Student: The target is the putative Se/S carrier protein-like domain-containing protein from Veillonella, possibly just one domain of it: MVGGEALENKKLLVVFTSYYFGDKADKLLTELEVPHQLMATPPELYDMCGLSVQIDPSIVEQVQTILKEHKISTSGLFWYEKGELAVPYKD

The starting binder is a nanobody, numbered sequentially along its chain: EVQLVESGGGLVQPGGSLRLSCAASGFRILVYIMSWVRQAPGKGLEWIGRISASGSTKYNPSLKSLVTISRDNSKNTLYLQMNSLRAEDTATYYCARRLLGFPFLPPDRLDGFDYWGQGTTVTVSS

Co-folded model of the target and the binder:
């Protein structure tokens, strides 16, 4: 699934189906003390009003479980590095 | 449905150690904040500490040197390790799941938890 290159500089971007879900995710992850960074959805993924969260790959499974348990709808999950095209993540 | 079942309580000598377990079912502990709380006979609830979804811990300052909270996410089980036990540590020990969406509530309020276990009793006596 993950490409064969060094991933230390790459992060994962969770894109939500709506601003509502992005905001809800940010608040929930903050309360749960799960490291993340709220950001504007990058232009190449901007099909929607855009909040996304950036997370470290090491916690991806936990974050996915949190979002599913709390019924937070996502559009996708992408490998992200500033200045590069986002690449779909596959689990 | 949602259940929390504590175990590992019993009689222990002063100075001894004990590890309590809390098996969770109906939800994943890795997506909630899980807490340990105790109640000595005839006393109110005393918050011991909690582990967040990230794995970070916080403890009651008066108990911090005596307790360690950990979890095994693959077994969906929360643990409380207690060391250097004293008579005043005699209590019923509960694990509890924190009610989310109210981050400003004090950790020891009864309405701050949406599910509780039945408790396991620890008696520290020679």
């Amino acid at each position: 699934m993950v490409g064969g290159e060094a991933l230390e500089n790459k992060k994962l971007l969770v894109v939500f189906t709506s601003y509502y879900f992005g905001d809800k995710a940010d608040k929930l992850l903050t309360e749960l003390e799960v490291p993340h960074q709220l950001m504007a959805t990058p232009p190449e993924l901007y099909d929607m009003c855009g909040l996304s969260v950036q997370i470290d790959p090491s916690i991806v499974e936990q974050v996915q479980t949190i979002l599913k348990e709390h019924k937070i709808s996502t559009s996708g999950l992408f490998w992200y590095e500033k200045g590069e095209l986002a690449v779909p993540y596959k689990d | 449905e949602v259940q929390l079942v504590e175990s590992g309580g019993g009689l222990v000598q002063p100075g001894g150690s004990l590890r309590l377990s809390c098996a969770a079912s109906g939800f994943r502990i890795l997506v909630y904040i899980m807490s340990w709380v105790r109640q000595a006979p005839g006393k109110g609830l005393e918050w011991i500490g909690r582990i967040s979804a990230s794995g970070s811990t916080k403890y009651n300052p008066s108990l911090k040197s005596l307790v360690t909270i950990s979890r095994d996410n693959s077994k969906n089980t929360l643990y409380l390790q207690m060391n250097s036990l004293r008579a005043e540590d005699t209590a019923t020990y509960y694990c509890a799941r924190r009610l989310l969406g109210f981050p400003f509530l004090p950790p020891d309020r009864l309405d701050g938890f949406d599910y509780w276990g039945q408790g396991t009793t620890v008696t520290v006596s020679s």

All structures and binding effects here are predicted by computation rather than measured in a laboratory.

Is it true that the binder substitution R28T changes binding very little?

Tutor: True, as predicted. In CDR1, R28 only grazes target T65, whereas threonine hydrogen-bonds to target E69 through both backbone and side chain. Binder L30 loses its contact with T65, which may offset the gain. The starting sequence remains the working design.

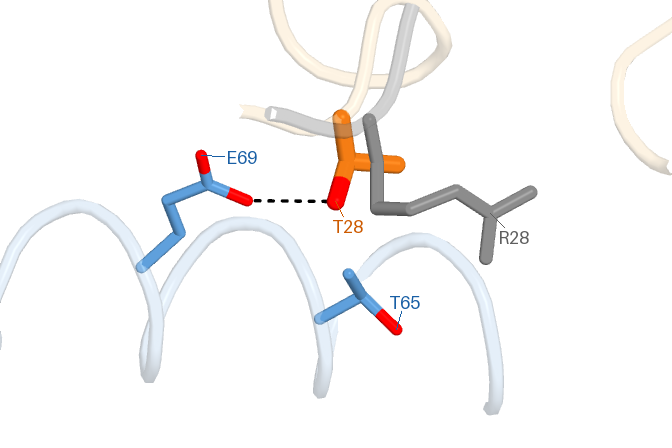
R28T beside target T65 and E69, with the old side chain gray, the new one orange and target residues blue. In every panel, a dashed line is a polar contact in that particular model; the text counts only contacts that most of the models share.

Student: How would you characterise the effect of S54G?

Tutor: Favourable: predicted binding improves. In CDR2, serine's hydrogen bond to the backbone of target E33 gives way to a backbone-to-backbone bond with target L32. Binder S52 also gains a hydrogen bond to the L32 backbone, and binder Y32 one to target E69. Glycine's small size and flexibility probably let the loop settle closer. S54G joins the working design.

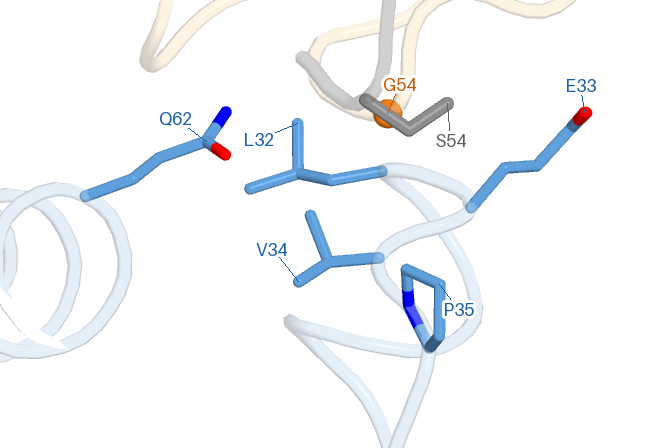
S54G with target L32, E33, V34, P35 and Q62.

Student: Which better describes the P103G mutant, stronger or weaker than the working design?

Tutor: Weaker, by prediction. P103 in CDR3 rests against target E31, while glycine makes no lasting contact. Losing the ring removes a packing surface and may also loosen the loop, so proline stays.

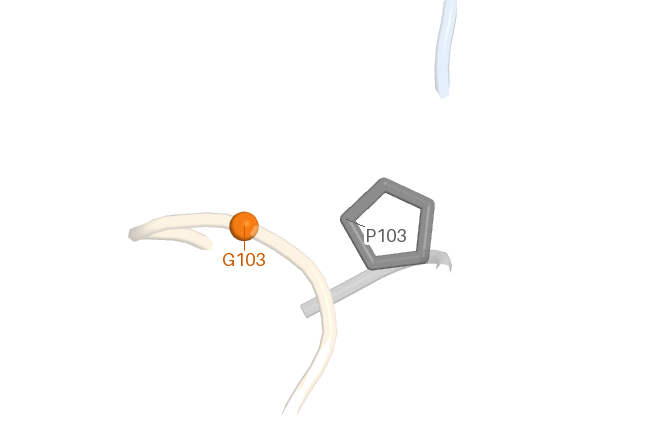
P103G, with the old binder superimposed on the new pose.

Student: Would S52R make a stronger or a weaker candidate?

Tutor: Far weaker, the predictions suggest. S52 hydrogen-bonds to the backbone of target L32 and lies against target E33. With arginine, no reliable binding arrangement emerges. A positive charge might seem suited to nearby glutamates, but there is probably too little room for it. Serine is kept.

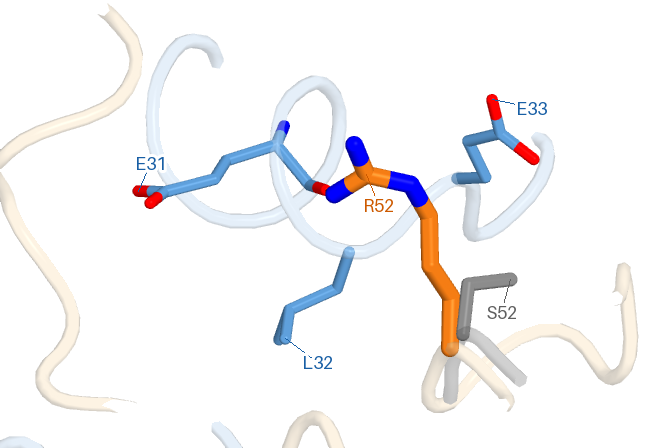
S52R with target E31, L32 and E33.

Student: True or false: I33R makes little difference to binding.

Tutor: False; predicted binding deteriorates sharply. I33 in CDR1 contacts target E31 and L32, and the mutant cannot be placed on the target with confidence. A long, charged side chain probably disrupts the hydrophobic fit against that leucine. The working design keeps isoleucine.

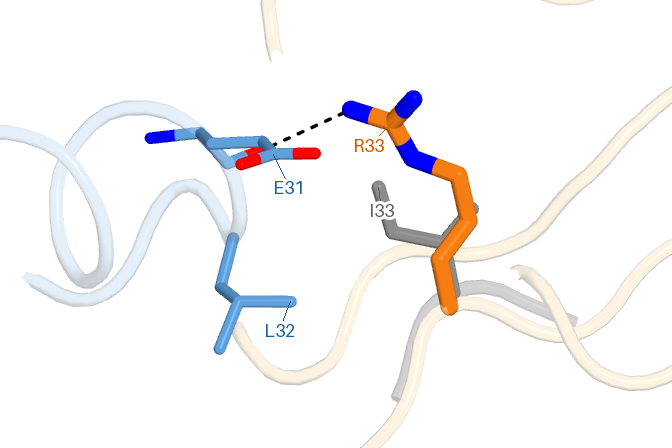
I33R with target E31 and L32.

Student: What is the effect of L30F?

Tutor: Favourable: modelled binding improves. Both residues lie against target Q62 and hydrogen-bond to it through their backbone, but phenylalanine also reaches target T65. Its broad ring seems to let CDR1 cover more of this helix while preserving the bond. L30F is carried forward.

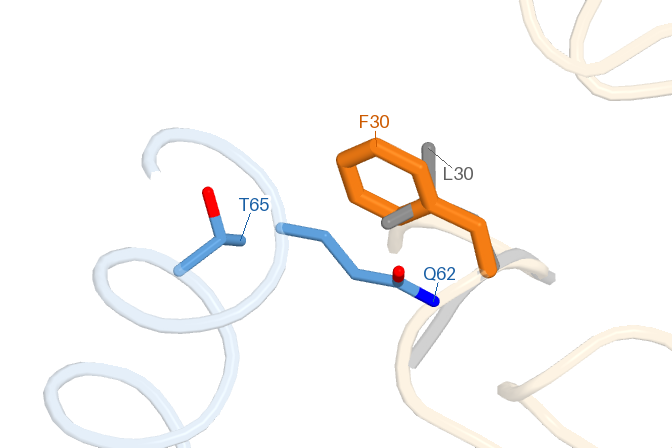
L30F with target Q62 and T65.

Student: Is the R98H mutant better described as a stronger binder or a weaker one?

Tutor: A weaker one, as computed. Neither residue at this CDR3 position keeps steady contact with the target, and binder F30 even gains a contact with target E61. The contacts don't explain the decline, and R98 stays.

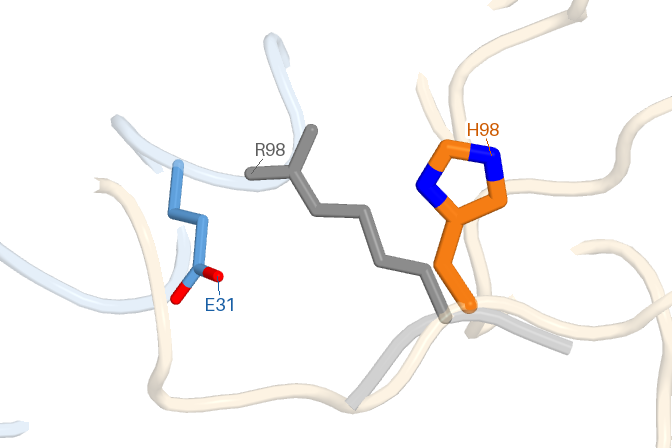
R98H with target E31.

Student: Would A53K be a stronger or a weaker candidate?

Tutor: Much weaker, according to the prediction. A53 in CDR2 nestles against target L32, and its backbone hydrogen-bonds to both the L32 backbone and target Q62. The lysine mutant has no convincing bound arrangement. Such a close backbone approach probably leaves no space for a long, charged side chain, so alanine is retained.

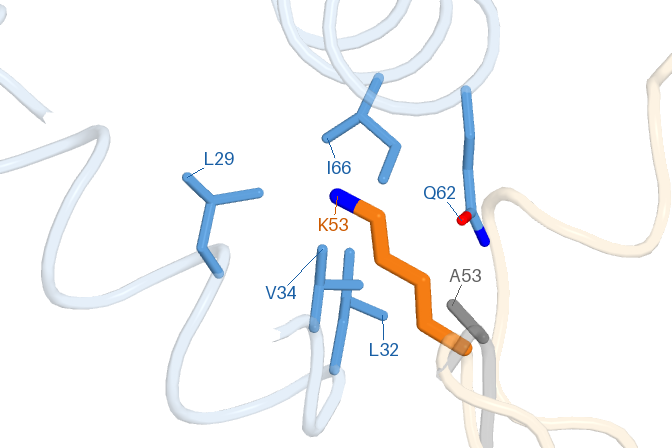
The A53K mutant laid onto the earlier design's pose, with target L29, L32, V34, Q62 and I66.

Student: True or false: R98G leaves binding about where it is.

Tutor: False; binding is predicted to deteriorate. Glycine, like arginine, has no persistent target contact here. Since histidine also does worse, arginine may support the shape of CDR3 or complement the acidic target surface from a distance, though that is only inference. It remains in place.

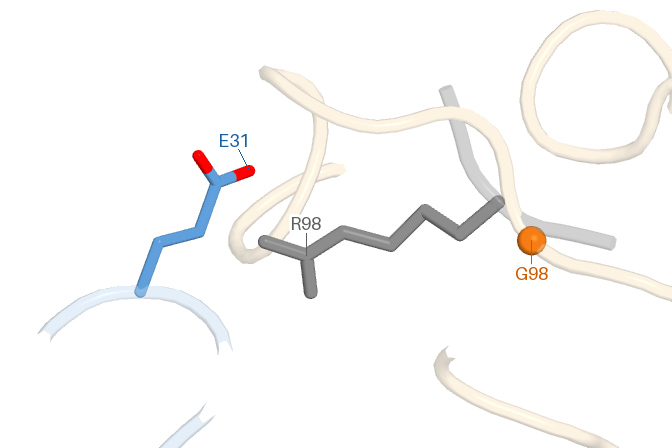
R98G with target E31.

Student: How would you characterise P103R?

Tutor: Unfavourable: computed binding suffers. Proline sits against target E31, whereas arginine merely brushes it and forms no salt bridge. Together with the glycine mutant, this suggests that the compact, rigid ring matters more than an opposite charge. P103 is kept.

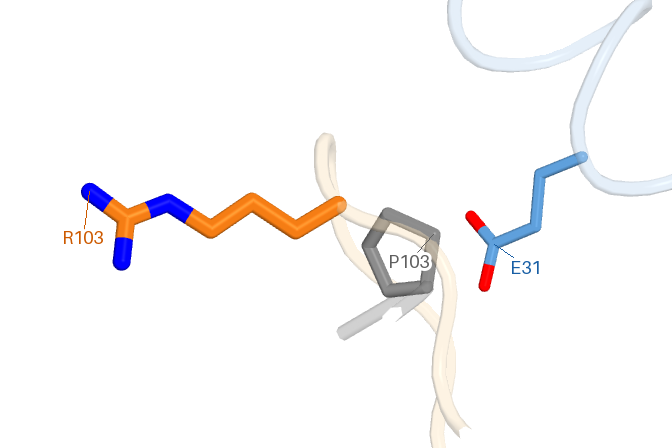
P103R with target E31.

Student: Which describes V31A, stronger or weaker than the working design?

Tutor: Stronger, in the model. V31 in CDR1 touches target T65 and I66. Alanine keeps the I66 contact and adds a backbone hydrogen bond to target H70, while binder R28 now rests on T65. A smaller side chain plausibly lets the backbone approach the helix. V31A enters the working design.

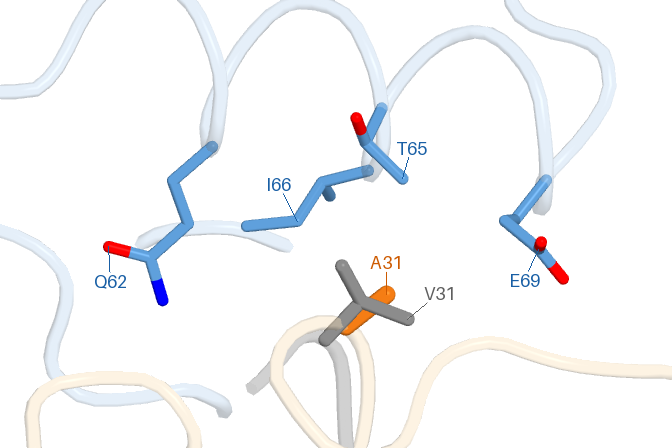
V31A with target Q62, T65, I66 and E69.

Student: Would the L100D mutant be a stronger or a weaker candidate?

Tutor: Weaker, it seems from the prediction. L100 in CDR3 lies against target E31 and L32. Aspartate trades that packing for a hydrogen bond to target H70, and binder S52 gains one to target E33. These bonds apparently cannot repay the lost nonpolar contact, and a negative charge near E31 may add a cost. Leucine stays.

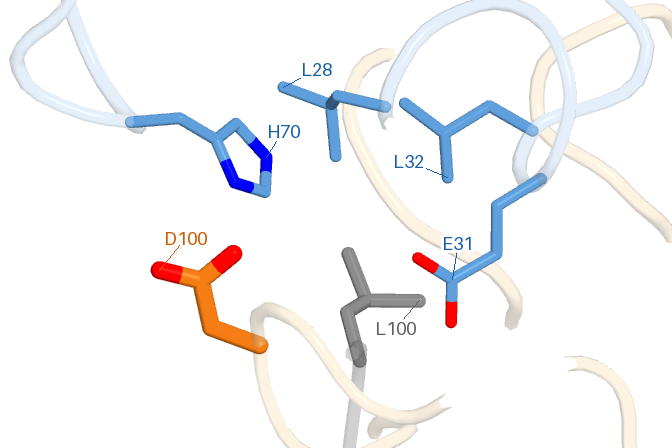
L100D with target L28, E31, L32 and H70.

Student: True or false: L100K changes binding very little.

Tutor: False; modelled binding deteriorates. Lysine contacts target H70 instead of E31 and L32. Binder S52 again gains a hydrogen bond to target E33, but binder G101 loses its backbone bond to target E31. With either charge doing worse, the likely common cause is the loss of leucine's packing. The working design is unchanged.

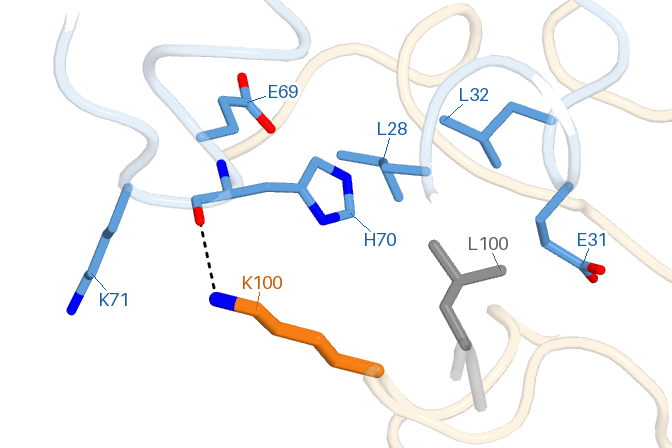
L100K with target L28, E31, L32, E69, H70 and K71.

Student: What effect does G54T have?

Tutor: An unfavourable one: predicted binding suffers. Threonine touches target V34 but gives up glycine's backbone bond to target L32. Other hydrogen bonds go too: binder A53 to target L32, binder S56 to target E33, and binder Y32 to target E69. Glycine outdoes both serine and threonine, so this turn probably fits best without a side chain. G54 is retained.

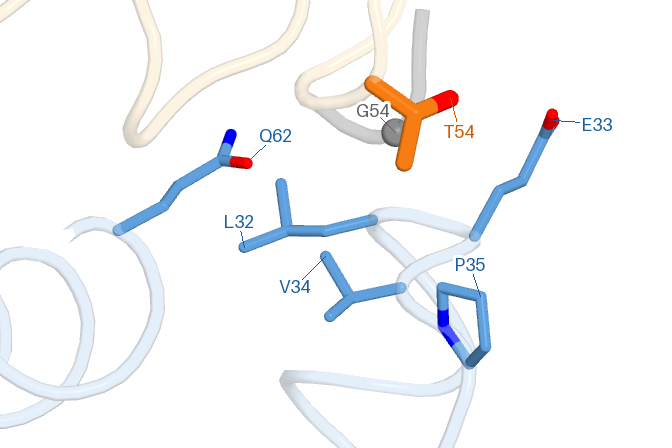
G54T with target L32, E33, V34, P35 and Q62.

Student: Is A31F better described as a stronger binder or a weaker one?

Tutor: A far weaker one, by prediction. A31 touches target I66 and bonds through its backbone to target H70, while the phenylalanine mutant finds no dependable placement. Alanine beats valine and phenylalanine alike, which suggests a tight space against the helix. Alanine stays.

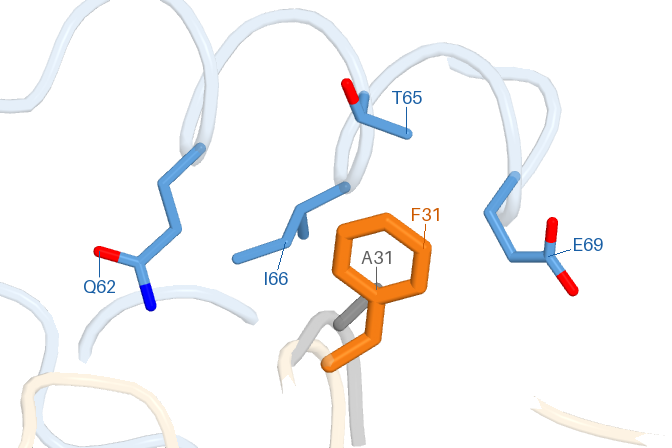
A31F with target Q62, T65, I66 and E69.

Student: Would R28S give a stronger or a weaker candidate?

Tutor: Stronger, the model suggests. Arginine's contact with target T65 is replaced by backbone and side-chain hydrogen bonds to target E69, although binder Y32 loses its own bond to E69. A short hydroxyl side chain suits a carboxylate partner. Yet threonine makes the same bonds in the starting design without a clear gain, so serine's smaller size or the intervening substitutions may matter. R28S is carried forward.

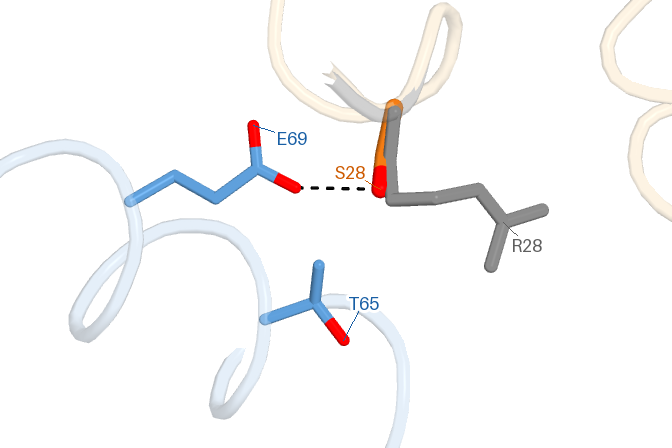
R28S with target T65 and E69.

Student: True or false: L100M has little effect on binding.

Tutor: True, as computed. Methionine keeps leucine's contacts with target E31 and L32 and extends to target L28 and H70, while binder Y32 gains contact with target E69. Preserving the nonpolar packing seems to be what counts, since the extra contacts bring no clear advantage. The working design keeps leucine.

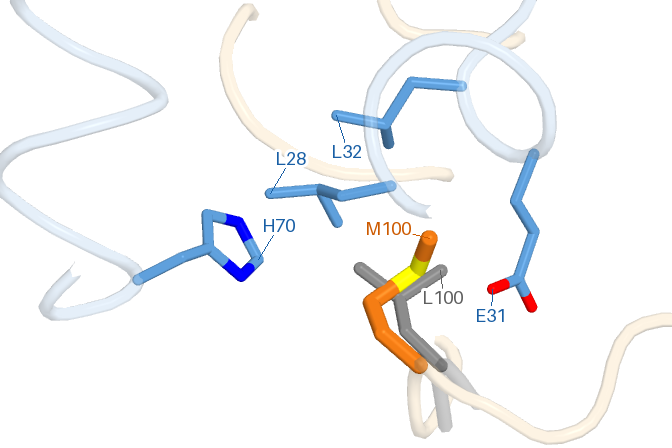
L100M with target L28, E31, L32 and H70.

Student: Which design comes out best overall?

Tutor: The one combining R28S, L30F, V31A and S54G. It is predicted to bind far better than the starting nanobody, and its interface is modelled with confidence. Its sequence is: EVQLVESGGGLVQPGGSLRLSCAASGFSIFAYIMSWVRQAPGKGLEWIGRISAGGSTKYNPSLKSLVTISRDNSKNTLYLQMNSLRAEDTATYYCARRLLGFPFLPPDRLDGFDYWGQGTTVTVSS

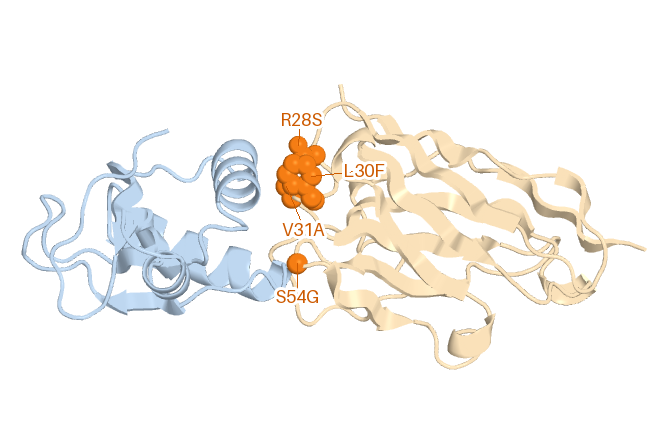
The whole final complex, with the target pale blue, the binder pale orange and the side chains that differ from the start as orange spheres.

Student: So what does this target want from a binder?

Tutor: The predictions favour a close backbone approach, supported by well-placed nonpolar side chains. Along the target helix from Q62 to H70, they favour a small hydrogen-bonding serine at binder position 28 for target E69, an aromatic ring at 30 across target Q62 and T65, and a small alanine at 31 against target I66. Binder Y32 adds contact with target H70.

Around target L32 and E33, they favour hydrophobic I33 in the binder and a compact CDR2, with S52, A53 and G54 letting the two backbones meet. Binder R50 forms a salt bridge with target E33 and binder S56 hydrogen-bonds to it, though no mutant tests either position.

In CDR3, they favour leucine or methionine at 100 against target E31 and L32, and proline at 103, with the binder's G101 backbone bonding to E31. Binder R98 is preferred despite having no steady target contact.

The largest predicted losses come from bulky side chains at binder positions 31, 52 and 53, and from arginine at 33. The predictions also argue against a side chain at 54 or either charge at 100. Although this surface is rich in glutamates, every newly introduced arginine or lysine lowers predicted binding, so a snug fit appears to count for more than added positive charge.